The problem this site poses is one of mixed chemistry. An exposed strand edge offers backbone groups that want hydrogen-bonding partners. Beside it lie greasy side chains, and around them are charged and polar groups that a binder must either satisfy or avoid. A good binder has to answer all three at once.

The target is a putative peroxiredoxin from an unclassified Hydrogenobaculum, possibly a single domain of it. Every structure and every outcome below is calculated; nothing here has been measured at the bench.

Target sequence: MNILIVVTSNPFSKDFDSVYKLSKALVGKADVTIFLSGNGTYWLSYDMTKQFLDIGVKIIYCAHSARQRGIEESIKSQNFISSSSYDMFRKISEFDKVINFN

The binder is a 93-residue minibinder. Starting design: GTIITITFRSKKMPGKEIENIIPLGDNFDLEELDIRLNDFVDIMPEQLKVFKDVKDIEYKVKVKTDNGDKEEIKRKVEKAMKKIKKKIKKLLN

The predicted pose of the binder on its target:
Amino acid sequence: MNILIVVTSNPFSKDFDSVYKLSKALVGKADVTIFLSGNGTYWLSYDMTKQFLDIGVKIIYCAHSARQRGIEESIKSQNFISSSSYDMFRKISEFDKVINFN
Amino acid sequence: GTIITITFRSKKMPGKEIENIIPLGDNFDLEELDIRLNDFVDIMPEQLKVFKDVKDIEYKVKVKTDNGDKEEIKRKVEKAMKKIKKKIKKLLN
């Protein structure tokens, strides 16, 4: 099972903990990918975001959104994968479930 | 607290599901909900293109709230759904 979690909310909302708990429950049962876009790209500058990599979650982000917010030089891990909303949504059919946190 | 879940499916594409989860704190305000629903309206039309035909899209709204105004929350969600339907119609036509 292939699951995409799309996050557009900042890391200081209730969504951060909710997404972590959801991801932790899904890893081992499904392949989990998080796509950070819009204000979700602020997650890239938040130290705690690396904990998702520790549990086996792939993190992909919209480079345009990150550039718009001036955070590209503050990205906390080289293992966060740069992409675009165009590329991710063109591939959306590859996912069985898409779960959005806005 | 309050949790709003909005789920999109199509009978023609069983096994495909797009879901929105809006978890709100114990003391959330309706302004925060409006901000979240605006983001929801902005992101859904492109994702919902996966379903091919807008008339086949079905959705379900689930609202769990301990102390919130459930009817006002439902009203705001339905307004957001109306905006999404309008945007999807423009993208597919």
């Amino acid at each position: 099972m292939n699951i995409l979690i799309v996050v557009t909310s900042n890391p200081f909302s209730k969504d951060f903990d909710s997404v972590y708990k959801l991801s932790k429950a899904l890893v081992g049962k499904a392949d989990v990918t998080i796509f950070l876009s819009g204000n979700g790209t602020y997650w890239l500058s938040y130290d705690m975001t690396k904990q998702f990599l520790d549990i086996g979650v792939k993190i992909i982000y919209c480079a345009h959104s990150a550039r718009q917010r001036g955070i590209e030089e503050s990205i906390k891990s080289q293992n966060f994968i740069s992409s675009s909303s165009y590329d991710m949504f063109r591939k959306i059919s590859e996912f069985d479930k898409v779960i959005n946190f806005n | 607290g309050t949790i709003i879940t909005i789920t999109f499916r199509s009978k023609k594409m069983p096994g495909k599901e797009i879901e929105n989860i809006i978890p709100l704190g114990d003391n959330f305000d309706l302004e925060e909900l409006d901000i979240r629903l605006n983001d929801f309206v902005d992101i859904m039309p492109e994702q919902l293109k996966v379903f091919k035909d807008v008339k086949d899209i079905e959705y379900k709204v689930k609202v769990k709230t301990d102390n919130g105004d459930k009817e006002e929350i439902k009203r705001k969600v339905e307004k957001a759904m109306k905006k999404i339907k309008k945007k999807i119609k423009k993208l597919l036509n």

On the target, the strand edge runs from Lys97 to Phe101, with Asn102 just beyond. Phe89, Ile92 and Ser93 lie on a neighboring helix, and Lys14 and Asp15 on another. The binder meets them with two elements. Its second strand, around residues 17 to 23, pairs with the target's edge strand, and its first helix, around residues 36 to 50, covers the target's Phe89, Ile92 and Asn102. Each candidate below changes the best design so far, which at first is the starting design.

### Candidate 1: Arg36Glu/Gln47Phe

Arg36Glu/Gln47Phe, set against the best design so far, is predicted to be far worse, so the starting design stays. Both positions are on the binder's first helix. Before the swaps, Arg36 forms a salt bridge with the target's Asp15 and lies against Asn102, while Gln47 rests on Phe89 and Ile92 and hydrogen-bonds to Asn100. The model gives no trustworthy placement for the variant, so its new contacts can't be read. A plausible reason for the drop is charge: Glu36 would bring a negative group toward the negative Asp15. The two swaps are not separated, so Phe47 may share the blame.

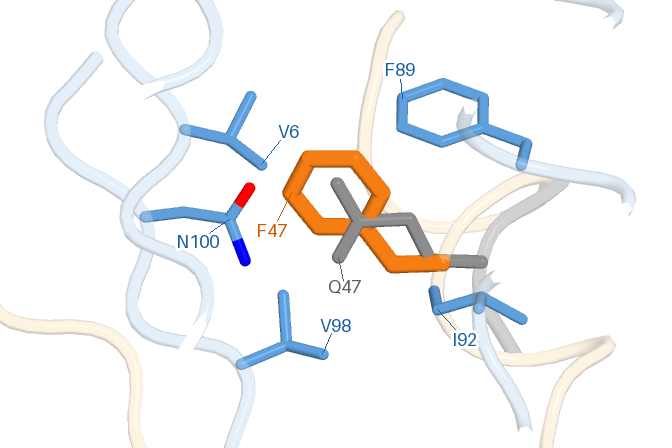
Close-up of Gln47Phe laid onto the earlier design's pose, with the old side chain gray, the new one orange and the target's Val6, Phe89, Ile92, Val98 and Asn100 blue. Here and below, any dashes link polar atoms that lie close in one sampled model; only those that persist from model to model count as bonds in the text.

### Candidate 2: Glu19Ile/Gly25Asp/Glu46Gln

Predicted affinity for the target after Glu19Ile/Gly25Asp/Glu46Gln: improved. This becomes the best design so far. Residue 19 is in the middle of the binder's pairing strand. Its backbone hydrogen bonds to the target's Val98 and Asn100 survive the swap, and the new isoleucine side chain also lies against Ile99. In the loop after the strand, Gly25 has almost no contact, whereas Asp25 forms a salt bridge with the target's Lys14. On the helix, Glu46 rests on Phe89, and Gln46 loses any steady contact. The likely gain is a greasy side chain meeting a greasy neighbor and a negative charge meeting a positive one, though the three swaps can't be credited separately.

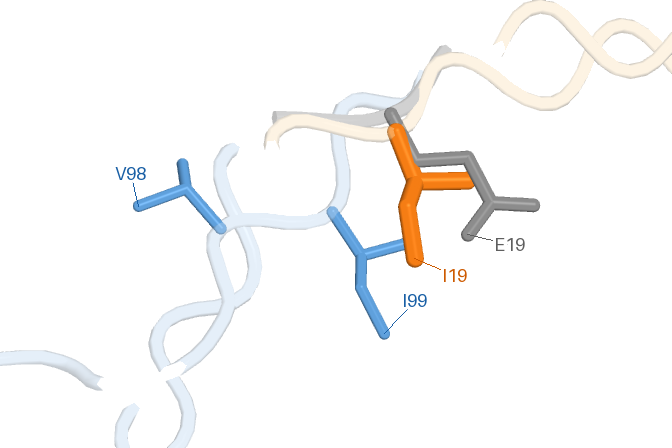
Close-up of Glu19Ile beside the target's Val98 and Ile99.

### Candidate 3: Gly15Ser/Ile18Met

Should Gly15Ser/Ile18Met be made, recognition of the target is expected to deteriorate, and the best design so far is kept. Residue 15 is in the loop leading into the pairing strand and has only marginal contact with the target before and after. Ile18, on the strand, only grazes Val98 and Asn100, while Met18 settles more firmly against Val98. The contacts therefore don't explain the loss: the one clear change is a gain. Nor can we tell which swap is responsible.

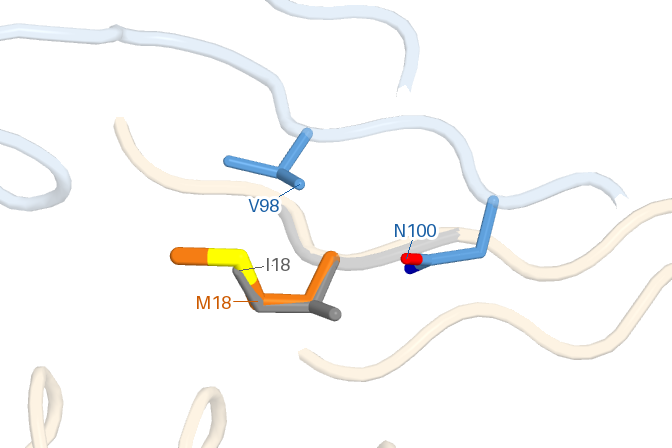
Close-up of Ile18Met with the target's Val98 and Asn100.

### Candidate 4: Ile18Tyr/Ile19Leu/Phe40Gln

When Ile18Tyr/Ile19Leu/Phe40Gln is modeled, the complex with the target is strongly destabilized, a far worse prediction, and the swaps are dropped. On the strand, Tyr18 reaches Ile92 and Val98, and Leu19 keeps everything Ile19 had: the backbone pairing with Val98 and Asn100 and the contact with Ile99. On the helix, residue 40 grazes Asn102 either way. The losses appear at unchanged residues, as the binder's Asn20 leaves Asn100 and its Ile43 leaves Phe89. One inference is that the bulky tyrosine shifts the binder slightly, but the bundle doesn't prove it.

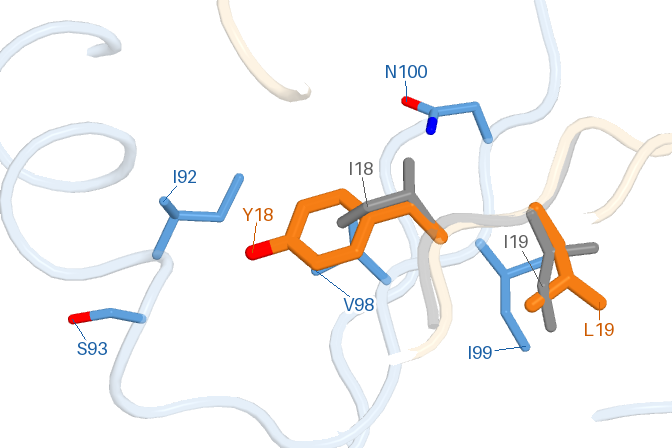
Close-up of Ile18Tyr and Ile19Leu near the target's Ile92, Ser93, Val98, Ile99 and Asn100.

### Candidate 5: Asp39Phe/Gln47Arg/Val50Phe

According to the prediction, the Asp39Phe/Gln47Arg/Val50Phe variant binds the target worse than the best design so far, which is retained. All three swaps are on the helix. Phe39 touches Asn102, as Asp39 did. Arg47 hydrogen-bonds to Asn100 and Asn102 but gives up Gln47's contact with Phe89 and Ile92. Phe50 keeps Ile92, trades Ser93 for Val98, and is much larger than valine. Elsewhere Lys16 gains a salt bridge with Asp96, while Ile19 loses a backbone hydrogen bond to Asn100 and both Asn20 and Arg36 lose contacts. A charged arginine in place of a side chain that covers greasy residues is a likely part of the cost, though not an isolated one.

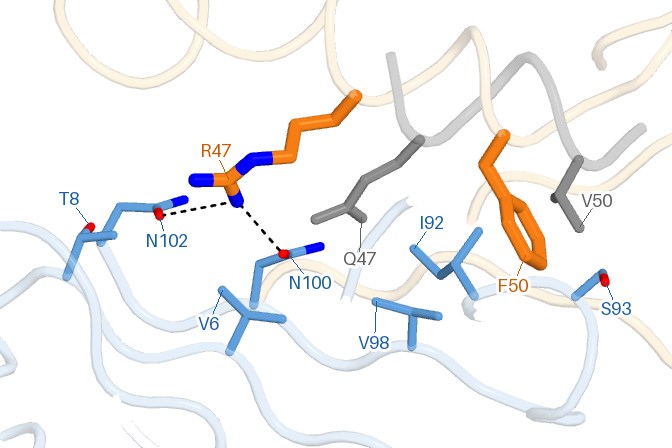
Close-up of Gln47Arg and Val50Phe with the target's Val6, Thr8, Ile92, Ser93, Val98, Asn100 and Asn102.

### Candidate 6: Lys16Asn/Arg36Lys

Lys16Asn/Arg36Lys, applied to this binder, is predicted to yield a looser binder of the target, so neither swap is carried forward. In the loop before the strand, the Lys16 side chain hydrogen-bonds to the backbone of the target's Ser93 and Phe95; the shorter Asn16 keeps only the bond to Phe95. On the helix, Lys36 preserves the salt bridge with Asp15 and the contact with Asn102, but loses arginine's hydrogen bond to the Asn102 backbone. Each swap gives up a polar contact, which probably explains the result, though not how the loss divides between them.

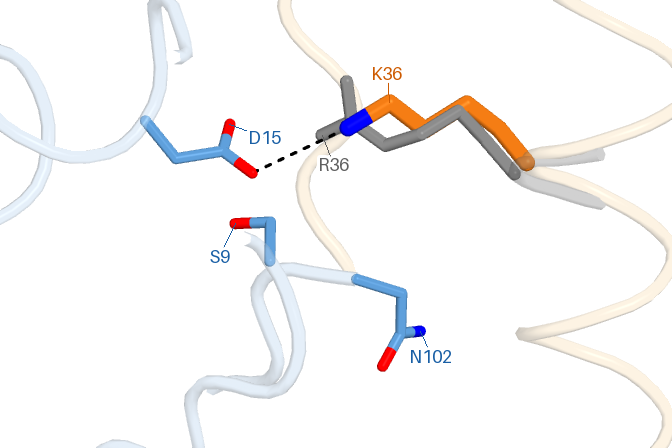
Close-up of Arg36Lys with the target's Ser9, Asp15 and Asn102.

### Candidate 7: Ile19Val/Phe40Leu

Ile19Val/Phe40Leu, compared with the best design so far: predicted equivalent. The best design stays as it is. On the strand, Val19 repeats Ile19's contacts, with the same backbone pairing to Val98 and Asn100 and the same touch on Ile99. On the helix, Leu40 grazes Asn102 just as Phe40 did. Some contacts do vanish nearby, from Asn20, Asp39 and Ile43, yet the prediction hardly moves. Valine is a slightly smaller relative of isoleucine, so a near-tie is reasonable.

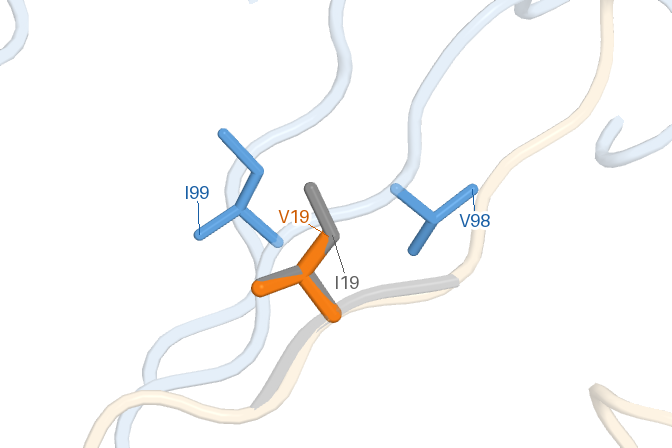
Close-up of Ile19Val beside the target's Val98 and Ile99.

### Candidate 8: Glu17Gln/Pro23Tyr/Gln47His

Predicted affinity for the target after Glu17Gln/Pro23Tyr/Gln47His: greatly reduced. The candidate is set aside. At the start of the strand, Gln17 keeps its backbone pairing with Asp96 and Val98 but replaces the salt bridge to Lys97 with a hydrogen bond. At the strand's far end, Pro23 touches Lys14, Asp15 and Phe101, and Tyr23 keeps only Lys14. On the helix, His47 reproduces Gln47's contacts with Phe89, Ile92 and Asn100. Arg36 also loses its salt bridge with Asp15. The damage gathers around Asp15, so Tyr23 is a reasonable suspect, but the three swaps came together.

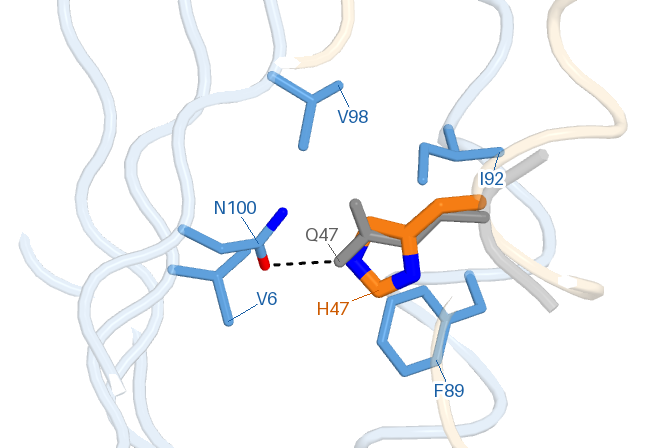
Close-up of Gln47His with the target's Val6, Phe89, Ile92, Val98 and Asn100.

### Candidate 9: Ile19Glu/Asn20His

Should Ile19Glu/Asn20His be made, recognition of the target is predicted to deteriorate; the best design so far remains. Both residues are on the pairing strand. Glu19 keeps the backbone hydrogen bonds and still lies against Ile99. His20 holds Asn20's contacts with Asn100 and Asn102 and adds a little to the latter. On the helix, Ile43 moves from Phe89 to Asn102. The contact list looks nearly intact, so the inference rests on polarity: a charged side chain is a poor partner for the greasy Ile99. The part played by His20 stays open.

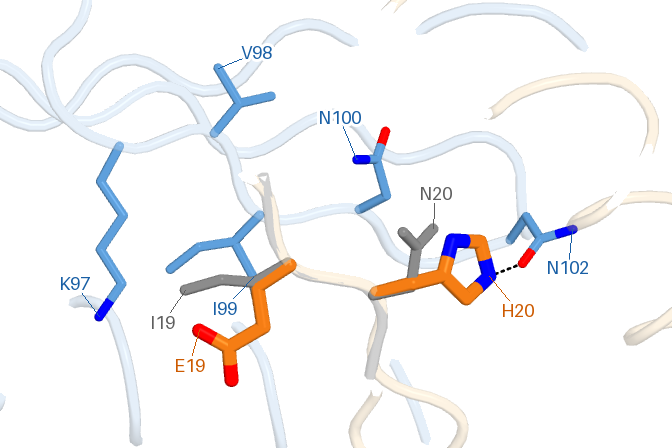
Close-up of Ile19Glu and Asn20His with the target's Lys97, Val98, Ile99, Asn100 and Asn102.

### Candidate 10: Pro23Gln

When Pro23Gln is modeled, the complex with the target is stabilized, and the swap is carried forward. Residue 23 closes the binder's pairing strand. Pro23 lies against Lys14, Asp15 and Phe101; Gln23 stays beside Lys14 and hydrogen-bonds to Asp15 and Ser18. The neighboring Ile21 also gains backbone pairing with Asn102, though other contacts shift or disappear. As this is a single swap, the predicted gain belongs to it. The likely reason is that glutamine can hydrogen-bond through its side chain to this polar patch, which proline cannot do.

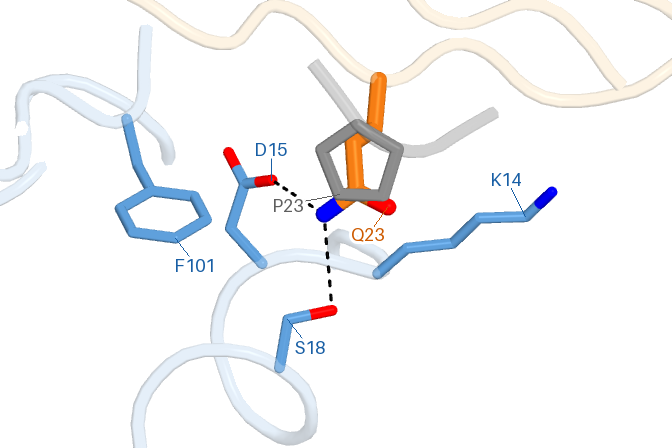
Close-up of Pro23Gln with the target's Lys14, Asp15, Ser18 and Phe101.

### Candidate 11: Asp25Glu

According to the prediction, the Asp25Glu variant binds the target about as well as the best design so far, so Asp25 is kept. In the current model this loop residue only grazes Lys14. The longer Glu25 lies more fully against it. The charge is the same, and the closer contact brings no visible benefit, perhaps because the site is loosely held at the edge of the interface.

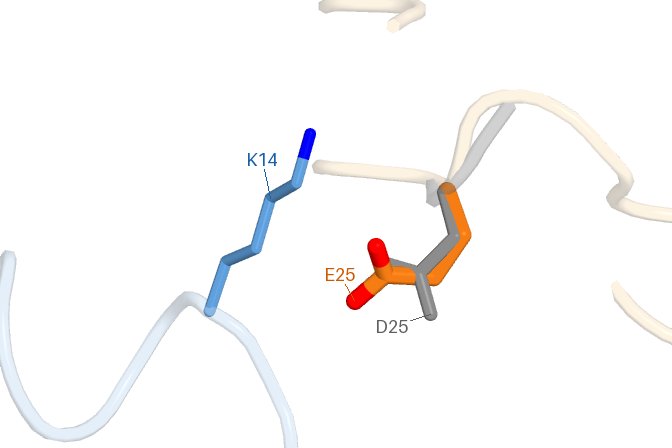
Close-up of Asp25Glu with the target's Lys14.

### Candidate 12: Ile19Met/Asn20Leu/Asp25Glu

Ile19Met/Asn20Leu/Asp25Glu, applied to this binder, is expected to yield a looser binder of the target, and it is not adopted. On the strand, Met19 retains Ile19's contacts, but Leu20 loses Asn20's hydrogen bond to Asn100 and merely grazes it. In the loop, Glu25 forms a salt bridge with Lys14. Arg36 loses its contacts with Asp15 and Asn102. Asp25Glu alone is roughly neutral, so suspicion falls on the strand. Leucine can't replace asparagine's side-chain hydrogen bond, a likely cause, though Met19 isn't cleared.

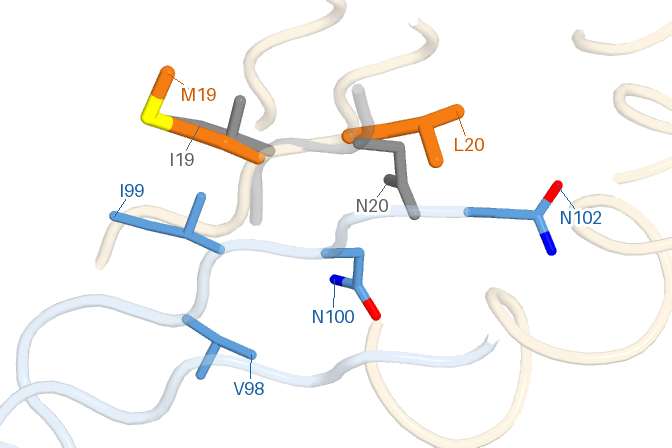
Close-up of Ile19Met and Asn20Leu with the target's Val98, Ile99, Asn100 and Asn102.

### Candidate 13: Asp39Glu

Asp39Glu, measured against the best design so far: predicted about equivalent, and not carried forward. On the helix, Asp39 touches Thr8. Glu39 keeps that contact and adds Gly38, hydrogen bonds to Asn39 and a salt bridge with Arg69, all on the target. So many new contacts with so little effect is instructive. Polar groups must give up water to make such bonds, which may cancel the gain.

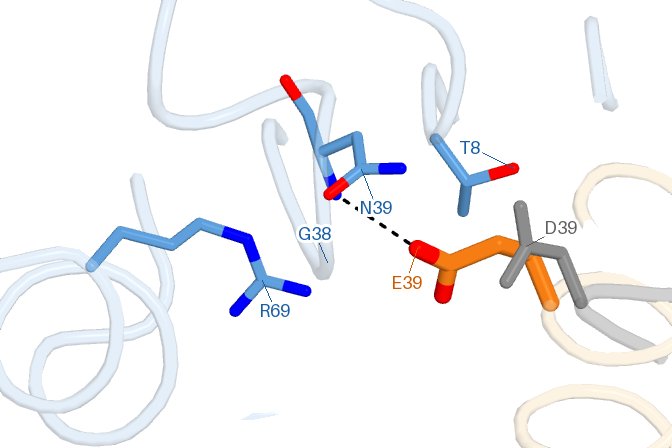
Close-up of Asp39Glu with the target's Thr8, Gly38, Asn39 and Arg69.

### Candidate 14: Glu17Ala

Predicted affinity for the target after Glu17Ala: essentially unchanged. Glu17 stays. At the start of the strand, its side chain forms a salt bridge with Lys97. Ala17 can't, but it lies against Lys97 and pairs through its backbone with Asp96 and Val98. Ile19 and Gln47 lose some contacts. The inference is that this salt bridge contributes little overall, or that the backbone pairing makes up for it.

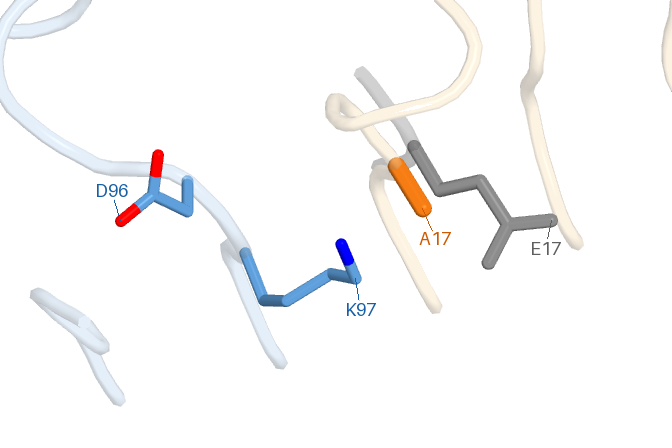
Close-up of Glu17Ala with the target's Asp96 and Lys97.

### Candidate 15: Ile43Leu

Should Ile43Leu be made, recognition of the target is predicted to continue nearly unaltered, and Ile43 is kept. This helix residue touches Thr8, Phe89 and Asn100. Leu43 holds the last two and exchanges Thr8 for Val6. The side chains are equally greasy and similar in size, which fits the near-tie.

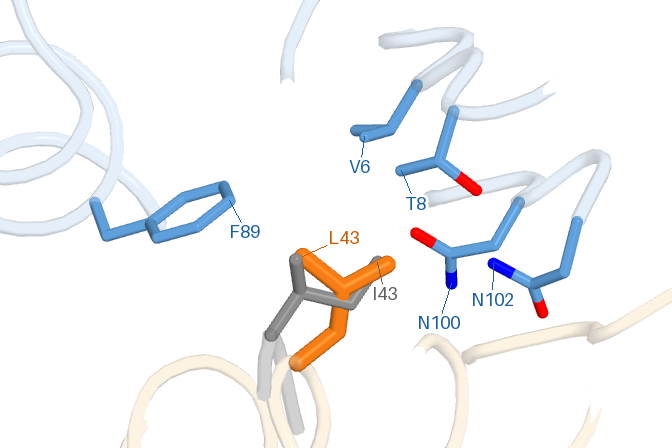
Close-up of Ile43Leu with the target's Val6, Thr8, Phe89, Asn100 and Asn102.

### Candidate 16: Asp25Asn/Arg36Met/Asp39Ser

When Asp25Asn/Arg36Met/Asp39Ser is modeled, the complex with the target is destabilized, and the best design so far stands. In the loop, Asn25 grazes Lys14 as Asp25 did, but without the charge. On the helix, Arg36 has a salt bridge with Asp15 and a hydrogen bond to the Asn102 backbone; Met36 has neither. Ser39 only skims Thr8 and Asn102. The lost arginine contacts are the largest change and a likely cause, though the bundle leaves room for the others.

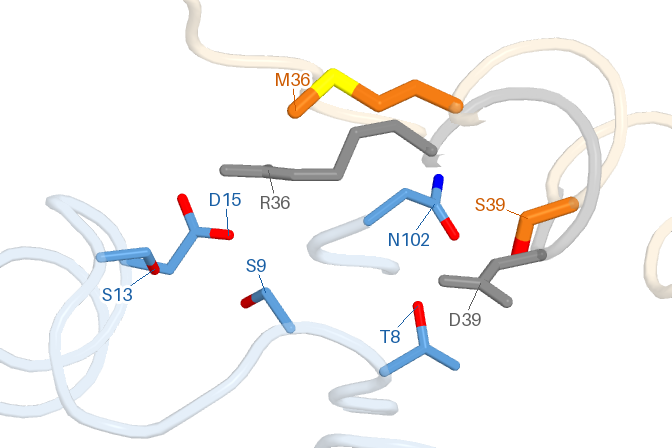
Close-up of Arg36Met and Asp39Ser with the target's Thr8, Ser9, Ser13, Asp15 and Asn102.

### Candidate 17: Lys16Phe/Asp39Ser

According to the prediction, the Lys16Phe/Asp39Ser variant binds the target better than the best design so far and replaces it. In the loop before the strand, Lys16 hydrogen-bonds to the backbone of Ser93 and Phe95. Phe16 gives that up and lies against Val98 instead. On the helix, Ser39 has only light contact with Thr8 and Asn102, and Glu17 loses its salt bridge with Lys97. A greasy aromatic ring covering a greasy valine is the probable benefit, but Ser39 may contribute.

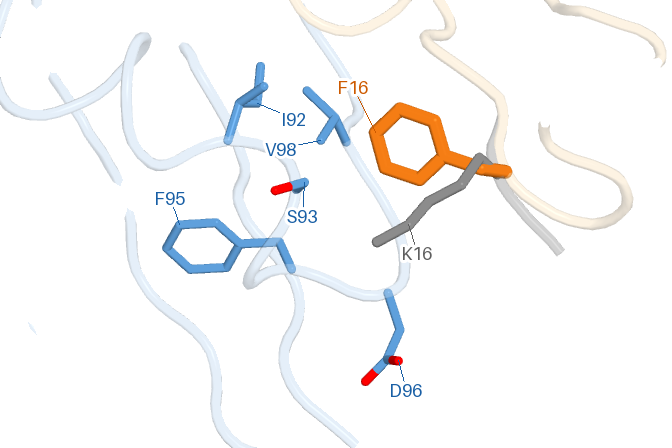
Close-up of Lys16Phe with the target's Ile92, Ser93, Phe95, Asp96 and Val98.

### Candidate 18: Gln47Leu

Gln47Leu, applied to this binder, is predicted to yield a looser binder of the target, so Gln47 stays. On the helix, Leu47 still covers Phe89 and Ile92 but loses the hydrogen bond to Asn100. Ile19 and Gln23 lose contacts too, while Asp26 gains a salt bridge with Lys14. With only one swap made, the loss is tied to this position, and the missing hydrogen bond is the likely reason.

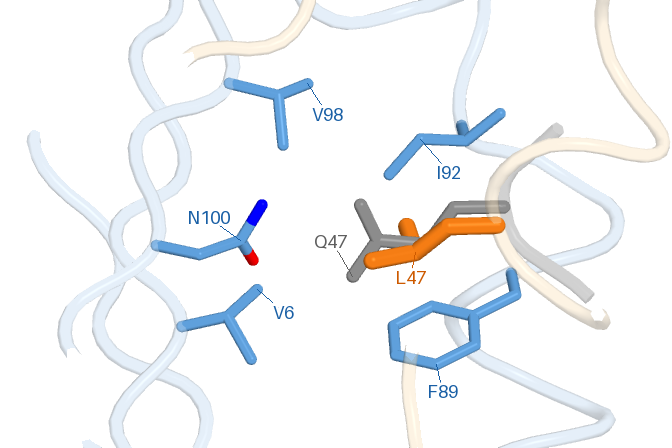
Close-up of Gln47Leu with the target's Val6, Phe89, Ile92, Val98 and Asn100.

### What this target wants from a binder

The overall best is the candidate 17 design, predicted to be far better than the starting design.

Final design: GTIITITFRSKKMPGFEIINIIQLDDNFDLEELDIRLNSFVDIMPQQLKVFKDVKDIEYKVKVKTDNGDKEEIKRKVEKAMKKIKKKIKKLLN

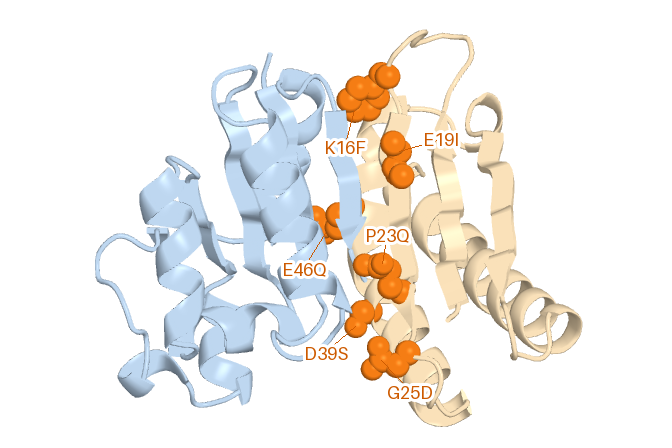
The whole final complex, target pale blue and binder pale orange, with the side chains that differ from the start as orange spheres.

The predictions favor a binder strand that pairs with the target's Val98 and Asn100 through its backbone. At position 19 they favor a branched greasy side chain: isoleucine arrives in an improved bundle, and valine, paired with Phe40Leu, roughly ties. Leucine, methionine and glutamate appear only in losing bundles. At position 20, asparagine suits the polar Asn100 and Asn102; histidine and leucine both come in losing company.

The clearest lessons come from single swaps. Position 23 favors glutamine over proline, beside Asp15 and Ser18. Position 47 favors glutamine over leucine, since it covers Phe89 and Ile92 while hydrogen-bonding to Asn100. Position 43 needs a greasy side chain, and isoleucine and leucine serve about equally.

Other lessons are less certain. Arginine at 36 answers Asp15 and Asn102, and every bundle that replaces it loses. Phenylalanine at 16, against Val98, arrives in a winning pair. A negative charge at 25 faces Lys14, with aspartate and glutamate about equal. Positions 17 and 39 tolerate change, so extra salt bridges there are not worth chasing.

What to avoid, on these predictions, is a negative charge near Asp15, greasy side chains that displace a hydrogen bond to Asn100, and the assumption that more contacts mean tighter binding.